A tryptophan just ahead of two closely spaced cysteines marked the site on the target, a protein disulfide oxidoreductase from Brachymonas. Every structure and binding outcome described here was computed rather than measured.

Target sequence: MPPPSPQTPESAPAAVRVEPPAGFWRRRGRRWLVKLLLIVAILGAMQVWQTRHMRTGQAPDAVLIRAGMASSPSTLGAWRASHRGEAVVLYFWATWCPVCKAEEPLMDGLIQRFPVLPIALQSGSAADVARFESRQGLRWQSVADADGGLARLYGVQATPSFVIIGPDGRIVSRTVGLTSPWGLRLRLWWARLASL

Starting minibinder, 81 residues: LEYEIKVIIDKAINAIFISLVLMTIADEIVEEERDAAEERGEGGDEEEFERLRRILYAEATILGIIISLLQTPPVPPPPDQ

In silico complex, binder last:
């Protein structure tokens, strides 16, 4: 009696679906990784390009022009001194900026929790800016940069723009465009670490 | 005039960056469609995948321009000096 074929049953078919060729997943994963790295490189280059004119190094001091109703610090240096030991954010925005309007709810919450100095760029007098802020229900009071002098000092050429200054007074991070609150929190955290 | 030229150049360069990101994503979309066709045993029509790529690149370019124009309005020049 010839024995049945010595072949054991084929391994149980795992073929609920077609199995791709060997290396298919490694090639697909490598492709994804390469494309992800390319996207990160392009976004990094865009970040560098967008911030190329923005001030680096030590944050210059400046006179802060407000509505004239508060005994608040009159210079940026004095304002930073009231936040000694903290990283701070200069937030350049404008009443005519639609991207800034989209960020208003997030920035209103962020400004209440972190040392953010909002600077209203070429949006009229301090009174005009205060009226706009009241109409929008914003819980902040911006420095008025009516002629753009503060923006020029910091090399800001678009809104919204953010300049993060570490506790040592050095500019640690700069960003242009719509920026998430998480991105700002990460940059603030980094600014404190970089100042150690 | 000099300010207006700088704004146009900045927007164009930003549009190029955004379009390159979108094209990279579009390229992956085409490769995923190619992989799906291979899994079904229908692969091999490279002309159709290249046509899809060209369409997606055109859309990526248009979208990159639109997004650049909507982002980050430039700081206006100071009033007359």
């Amino acid at each position: 009696m010839p024995p049945p074929s010595p072949q054991t049953p084929e391994s149980a078919p795992a073929a609920v679906r077609v199995e791709p060729p060997a290396g298919f997943w490694r090639r697909r994963g490598r492709r994804w990784l390469v494309k992800l790295l390319l996207i990160v490189a392009i976004l990094g280059a865009m970040q560098v390009w967008q911030t190329r004119h923005m001030r680096t190094g030590q944050a210059p001091d400046a006179v802060l022009i407000r509505a004239g109703m508060a005994s608040s610090p009159s210079t940026l240096g004095a304002w930073r001194a009231s936040h000694r030991g903290e990283a701070v954010v200069l937030y350049f925005w404008a009443t005519w900026c639609p991207v800034c309007k989209a960020e208003e709810p997030l920035m209103d919450g962020l400004i209440q929790r972190f040392p953010v100095l909002p600077i209203a760029l070429q949006s009229g007098s301090a009174a005009d800016v205060a009226r706009f802020e009241s109409r929008q229900g914003l819980r902040w009071q911006s420095v008025a940069d009516a002629d753009g002098g503060l923006a020029r000092l910091y090399g800001v050429q678009a809104t919204p723009s953010f300049v993060i200054i570490g506790p040592d007074g050095r500019i640690v991070s700069r960003t242009v465009g719509l920026t998430s609150p998480w991105g700002l929190r990460l940059r603030l955290w980094w600014a404190r670490l970089a100042s150690l | 005039l000099e300010y207006e030229i700088k704004v146009i150049i900045d927007k164009a360069i930003n549009a190029i960056f955004i379009s390159l990101v979108l094209m990279t994503i579009a390229d992956e979309i085409v490769e995923e469609e190619r992989d799906a066709a291979e899994e079904r045993g229908e692969g091999g029509d490279e002309e159709e995948f290249e046509r899809l790529r060209r369409i997606l690149y055109a859309e990526a370019t248009i979208l990159g321009i639109i997004i650049s124009l909507l982002q980050t309005p430039p700081v206006p020049p100071p009033p007359d000096q």

That tryptophan, Trp96, met a binder loop whose Pro73 and Val75 paired backbone to backbone with target Thr159 and Gln157. The binder's first helix lay along a target helix, matching acidic residues to its basic end and mostly nonpolar ones to its hydrophobic stretch. Each candidate introduced substitutions into the template, the best binder design up to that point.

## Candidate 1

Introducing phenylalanine 17 to tryptophan, threonine 24 to tryptophan and proline 76 to threonine lowered predicted binding sharply. The original residues had rested against target side chains including Met46, Ile39 and Trp96, respectively. The tryptophans may have crowded the helices, but no reliable complex emerged to test that inference.

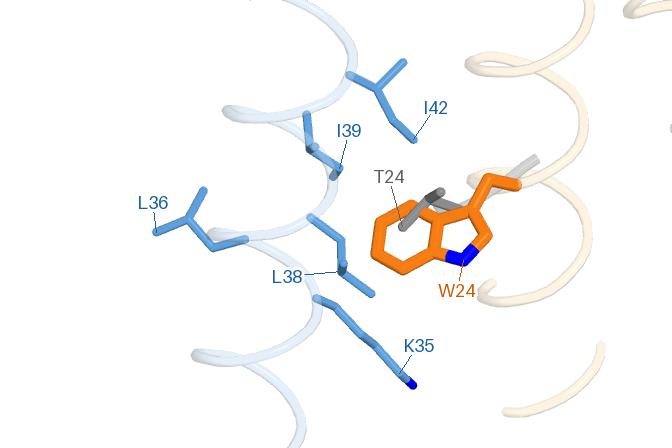
Threonine 24 (gray) to tryptophan (orange), with target Lys35, Leu38 and Ile39 (blue). These views use one predicted model apiece and draw its polar contacts as dashes; the description keeps to bonds found in a majority of the models.

## Candidate 2

The modeled complex suggested that glutamate 28 to glutamine left binding about level with the template. Salt bridges to target Arg31 and Lys35 disappeared, while packing against target Trp32 remained. Binder Glu31 replaced Glu32 in pairing with target Arg31, suggesting that the acidic residues could cover for one another.

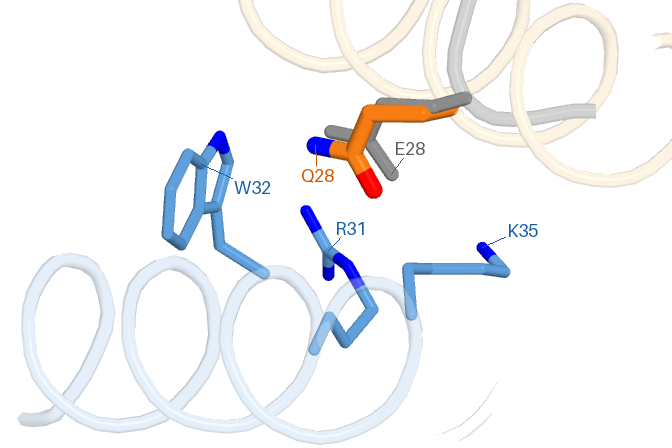
Glutamate 28 to glutamine, with target Arg31, Trp32 and Lys35.

## Candidate 3

With aspartate 35 to leucine, predicted binding weakened. Aspartate had contacted target Phe24 and formed a salt bridge with target Arg31, whereas leucine only grazed the nearby arginines. Binder Glu28 also lost its bridge to target Lys35, so poorer charge pairing was a plausible cause.

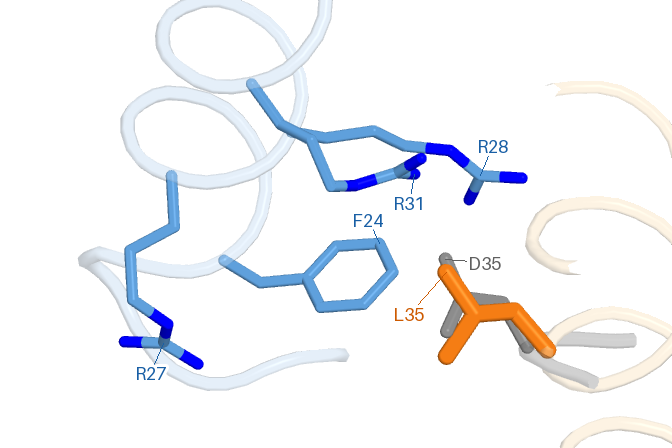
Aspartate 35 to leucine, near target Phe24, Arg28 and Arg31.

## Candidate 4

As a result of phenylalanine 17 to leucine, glutamate 31 to aspartate and glutamate 39 to glutamine, predicted affinity decreased. On the target, leucine reached Ile42 and Met46 but lost the ring's contacts with Ala45 and Trp49. Binder Asp31 gained salt bridges, and position 39 stayed peripheral. Reduced hydrophobic packing may have been responsible, although the leucine was not tested alone.

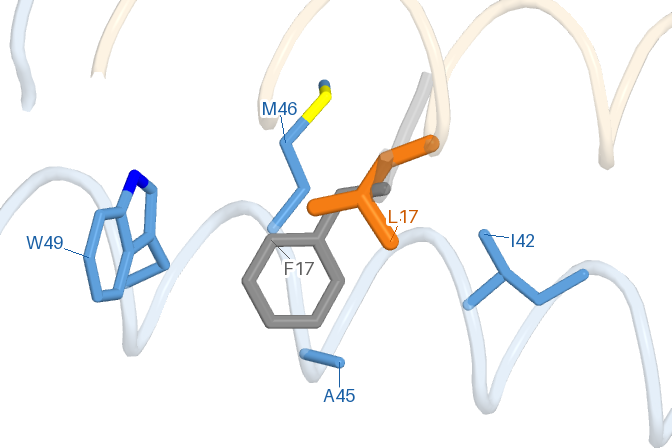
Phenylalanine 17 to leucine, with target Ile42, Ala45, Met46 and Trp49.

## Candidate 5

Computational assessment of phenylalanine 17 to methionine, aspartate 35 to serine and proline 76 to serine suggested far poorer binding. The replaced residues had engaged target Trp49, Arg31 and Trp96, respectively. Disturbing all three regions may have been too costly, but the binder could not be placed reliably.

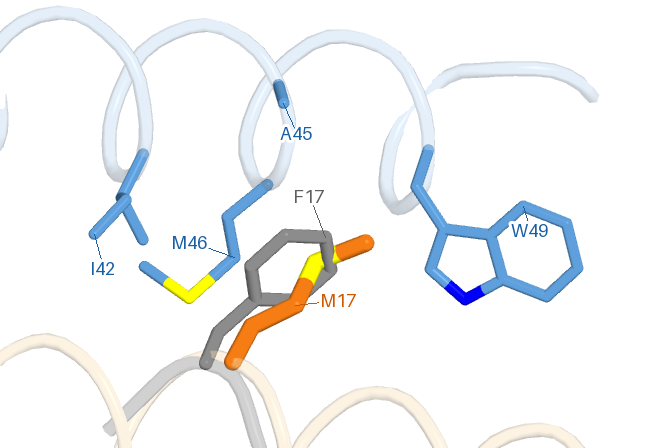
Phenylalanine 17 to methionine, with target Ile42, Met46 and Trp49.

## Candidate 6

Introducing valine 21 to alanine, threonine 24 to valine and glutamine 71 to isoleucine raised predicted binding, and this candidate became the template. Valine kept threonine's contacts with target Lys35, Leu38 and Ile39 while removing a hydroxyl from a largely nonpolar patch. Alanine drew back from target Ile42 and Leu43, and binder Ile25 gained contact with target Ile39. Ile71, on the binder's second helix, only skimmed the target. The helices may have fitted better, but no single substitution could be credited.

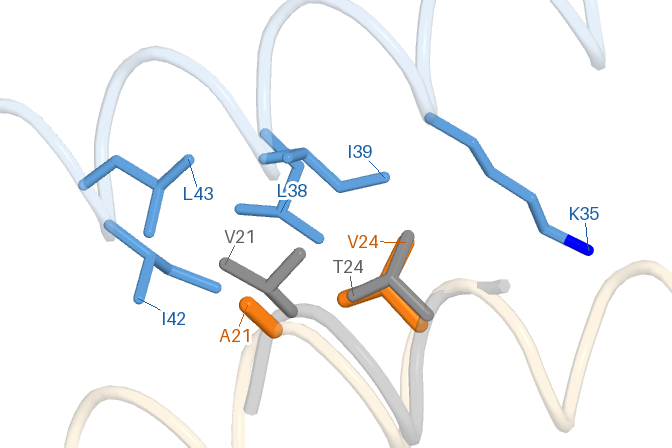
Threonine 24 to valine and valine 21 to alanine, with target Leu38, Ile39, Ile42 and Leu43.

## Candidate 7

The modeled complex suggested that glutamate 31 to aspartate did not appreciably change binding. The shorter side chain stayed against target Arg31 and added salt bridges to it and target Lys35. Such exposed ion pairs may contribute little because water competes for them.

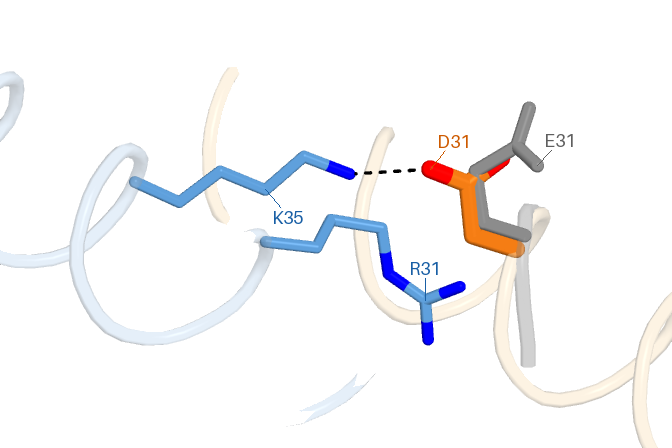
Glutamate 31 to aspartate, beside target Arg31 and Lys35.

## Candidate 8

With glutamate 28 to isoleucine, predicted binding held steady. Isoleucine gave up the salt bridges to target Arg31 and Lys35 but still lay against target Trp32 and Lys35. Like the earlier glutamine, it suggested that charge was dispensable here while packing persisted.

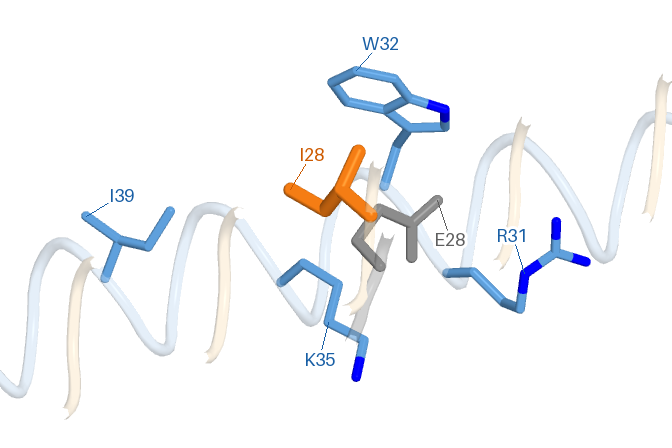
Glutamate 28 to isoleucine, with target Arg31, Trp32 and Lys35.

## Candidate 9

As a result of valine 75 to glutamine, predicted affinity decreased. Valine had nestled among target Leu121, Val156, Gln157 and Ala158, whereas glutamine merely brushed target Trp96. The backbone hydrogen bonds to target Gln157 and Thr159 both vanished, suggesting that the binder loop had come unseated.

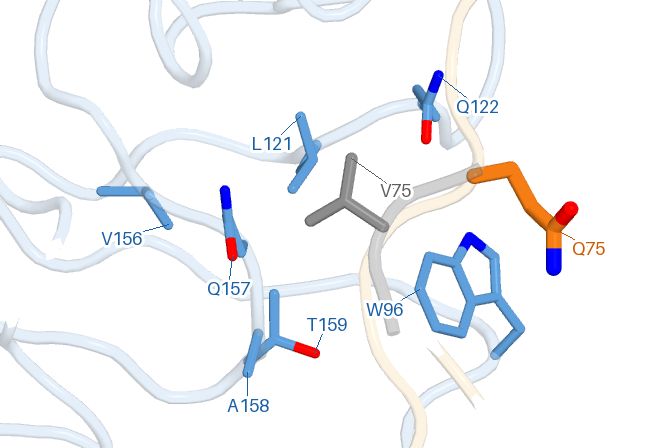
Valine 75 to glutamine, with target Trp96, Leu121, Gln157 and Thr159.

## Candidate 10

Modeling proline 73 to alanine suggested better binding, and the substitution joined the template. Alanine lost contact with target Trp96, stayed against target Cys97 and added to the hydrogen bonding with target Thr159. Binder Ile71 also began pairing with the backbone of target Leu178. Removing proline frees a backbone NH and relaxes the chain, which probably helped the loop settle.

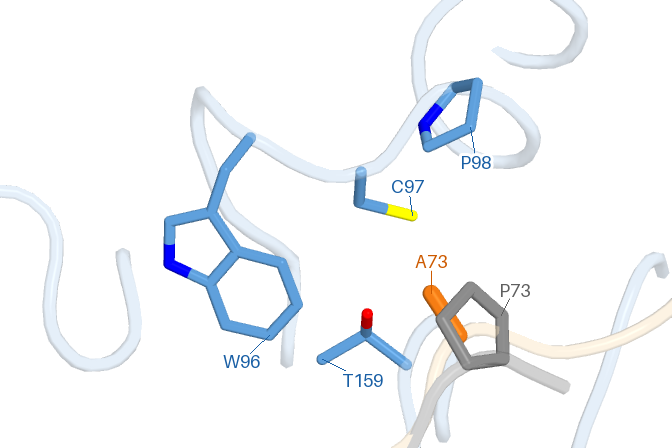
Proline 73 to alanine, near target Trp96, Cys97 and Thr159.

## Candidate 11

Introducing glutamate 28 to glutamine into this template left predicted binding intact. Glutamine stayed against target Trp32 and Lys35, and a hydrogen bond to that lysine replaced the salt bridges. A neutral residue again appeared sufficient.

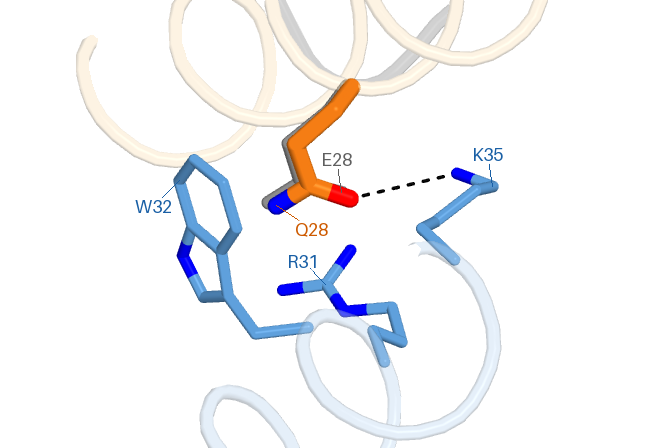
Glutamate 28 to glutamine, beside target Arg31, Trp32 and Lys35.

## Candidate 12

The modeled complex suggested that glutamate 32 to asparagine, glutamate 39 to tyrosine and leucine 70 to phenylalanine made little difference to binding. Asparagine traded salt bridges with target Arg28 and Arg31 for a hydrogen bond to the latter. Tyrosine settled on target Pro20 and Phe24, while position 70 remained marginal. New salt bridges from binder Asp35 and Glu38 may have helped offset the loss.

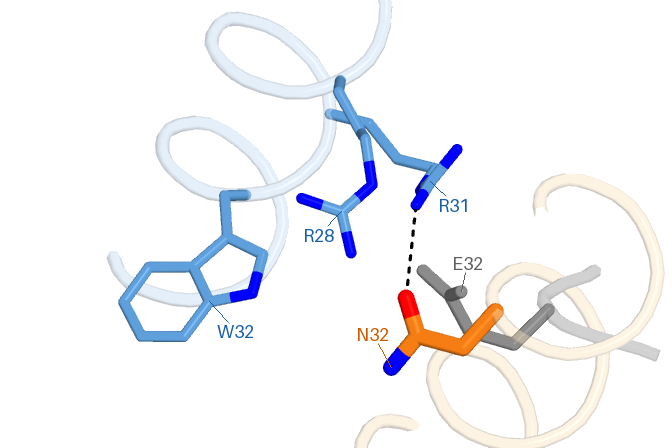
Glutamate 32 to asparagine, with target Arg28, Arg31 and Trp32.

## Candidate 13

With asparagine 14 to glutamate, predicted binding stayed about the same. Asparagine had scarcely reached the target, whereas glutamate hydrogen-bonded to target Gln50. Binder Lys6, however, came near the like-charged target Arg52, possibly cancelling any benefit.

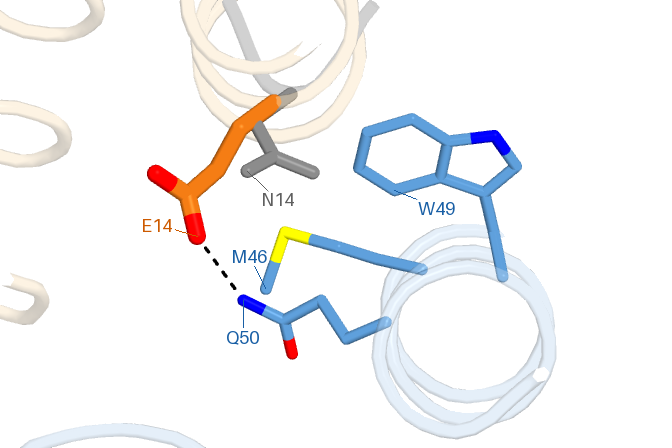
Asparagine 14 to glutamate, near target Met46, Trp49 and Gln50.

## Candidate 14

After glutamate 28 to glutamine, valine 75 to arginine and proline 78 to arginine, predicted affinity held. Glutamine again hydrogen-bonded to target Lys35, and both arginines approached target Arg152 despite its like charge. Binder Arg75 preserved valine's contact with target Leu121 and backbone pairing with target Gln157, perhaps because its long aliphatic stem could stand in for valine.

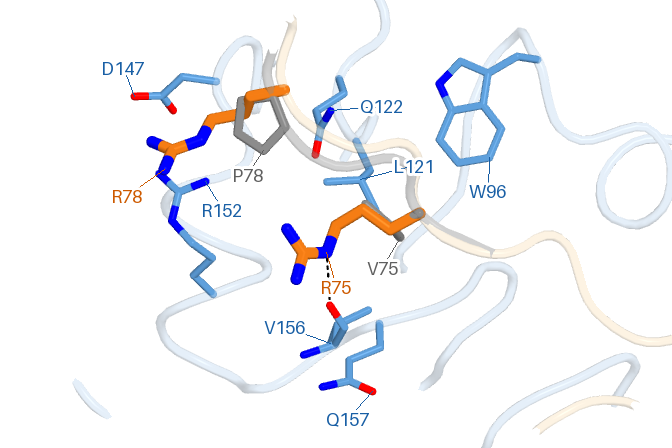
Valine 75 to arginine and proline 78 to arginine, with target Leu121, Arg152 and Gln157.

## Candidate 15

Modeling isoleucine 13 to threonine, threonine 72 to serine and alanine 73 to histidine suggested essentially unchanged binding. Position 13 still met target Trp49, while serine loosened the contact with target Ala158. Histidine lay against target Trp96 and Pro98 instead of Cys97 and kept the hydrogen bonds to target Thr159, consistent with the backbone mattering most here.

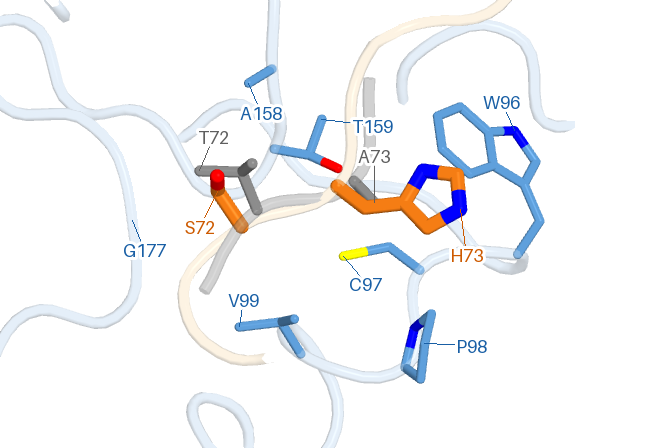
Alanine 73 to histidine and threonine 72 to serine, with target Trp96, Pro98, Ala158 and Thr159.

## Candidate 16

Introducing leucine 20 to valine, glutamate 32 to aspartate and aspartate 35 to phenylalanine lowered predicted binding. Valine hardly reached target Ile42, which leucine had covered. The new aspartate kept glutamate's salt bridges but lost target Trp32, and phenylalanine exchanged a bridge with target Arg31 for contact with target Phe24. Any of these losses could have contributed.

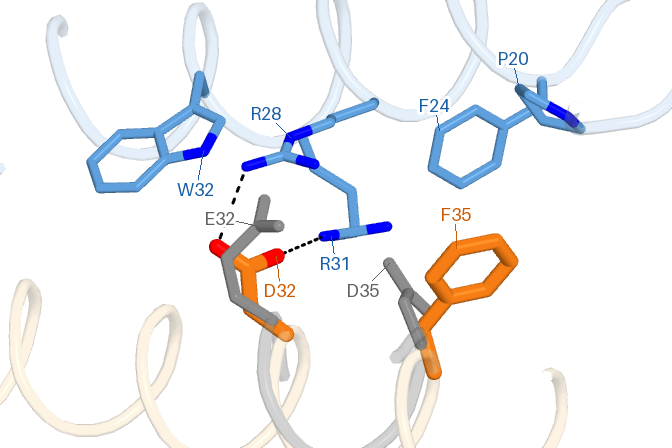
Glutamate 32 to aspartate and aspartate 35 to phenylalanine, with target Phe24, Arg31 and Trp32.

## The resulting design

Candidate 10 was the best design, with predicted binding far better than at the start and a confidently modeled interface. It carried valine 21 to alanine, threonine 24 to valine, glutamine 71 to isoleucine and proline 73 to alanine.

Final sequence: LEYEIKVIIDKAINAIFISLALMVIADEIVEEERDAAEERGEGGDEEEFERLRRILYAEATILGIIISLLITAPVPPPPDQ

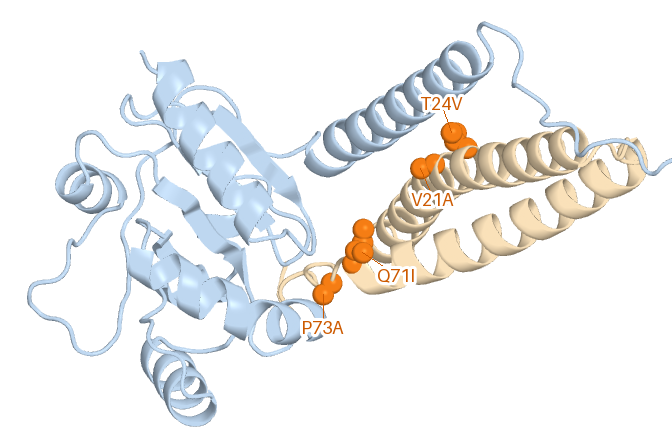
The final complex, with the target pale blue, the binder pale orange and substituted side chains as orange spheres.

The predictions favored a nonpolar binder face, with Phe17, Leu20 and Val24, against the target helix from Leu38 to Trp49. They also favored an acidic cluster opposite target Arg28, Arg31 and Lys35. Within it, binder position 28 accepted neutral side chains that still covered target Trp32. Every candidate replacing binder Phe17 or Asp35 fared worse, although only Asp35 was changed alone.

In the binder loop, the predictions favored backbone pairing with target Gln157 and Thr159, supported by a non-proline residue such as alanine at position 73 and a side chain at 75, such as valine, that could rest on target Leu121. They argued against glutamine at 75, and against disturbing the helix face and loop Pro76 together.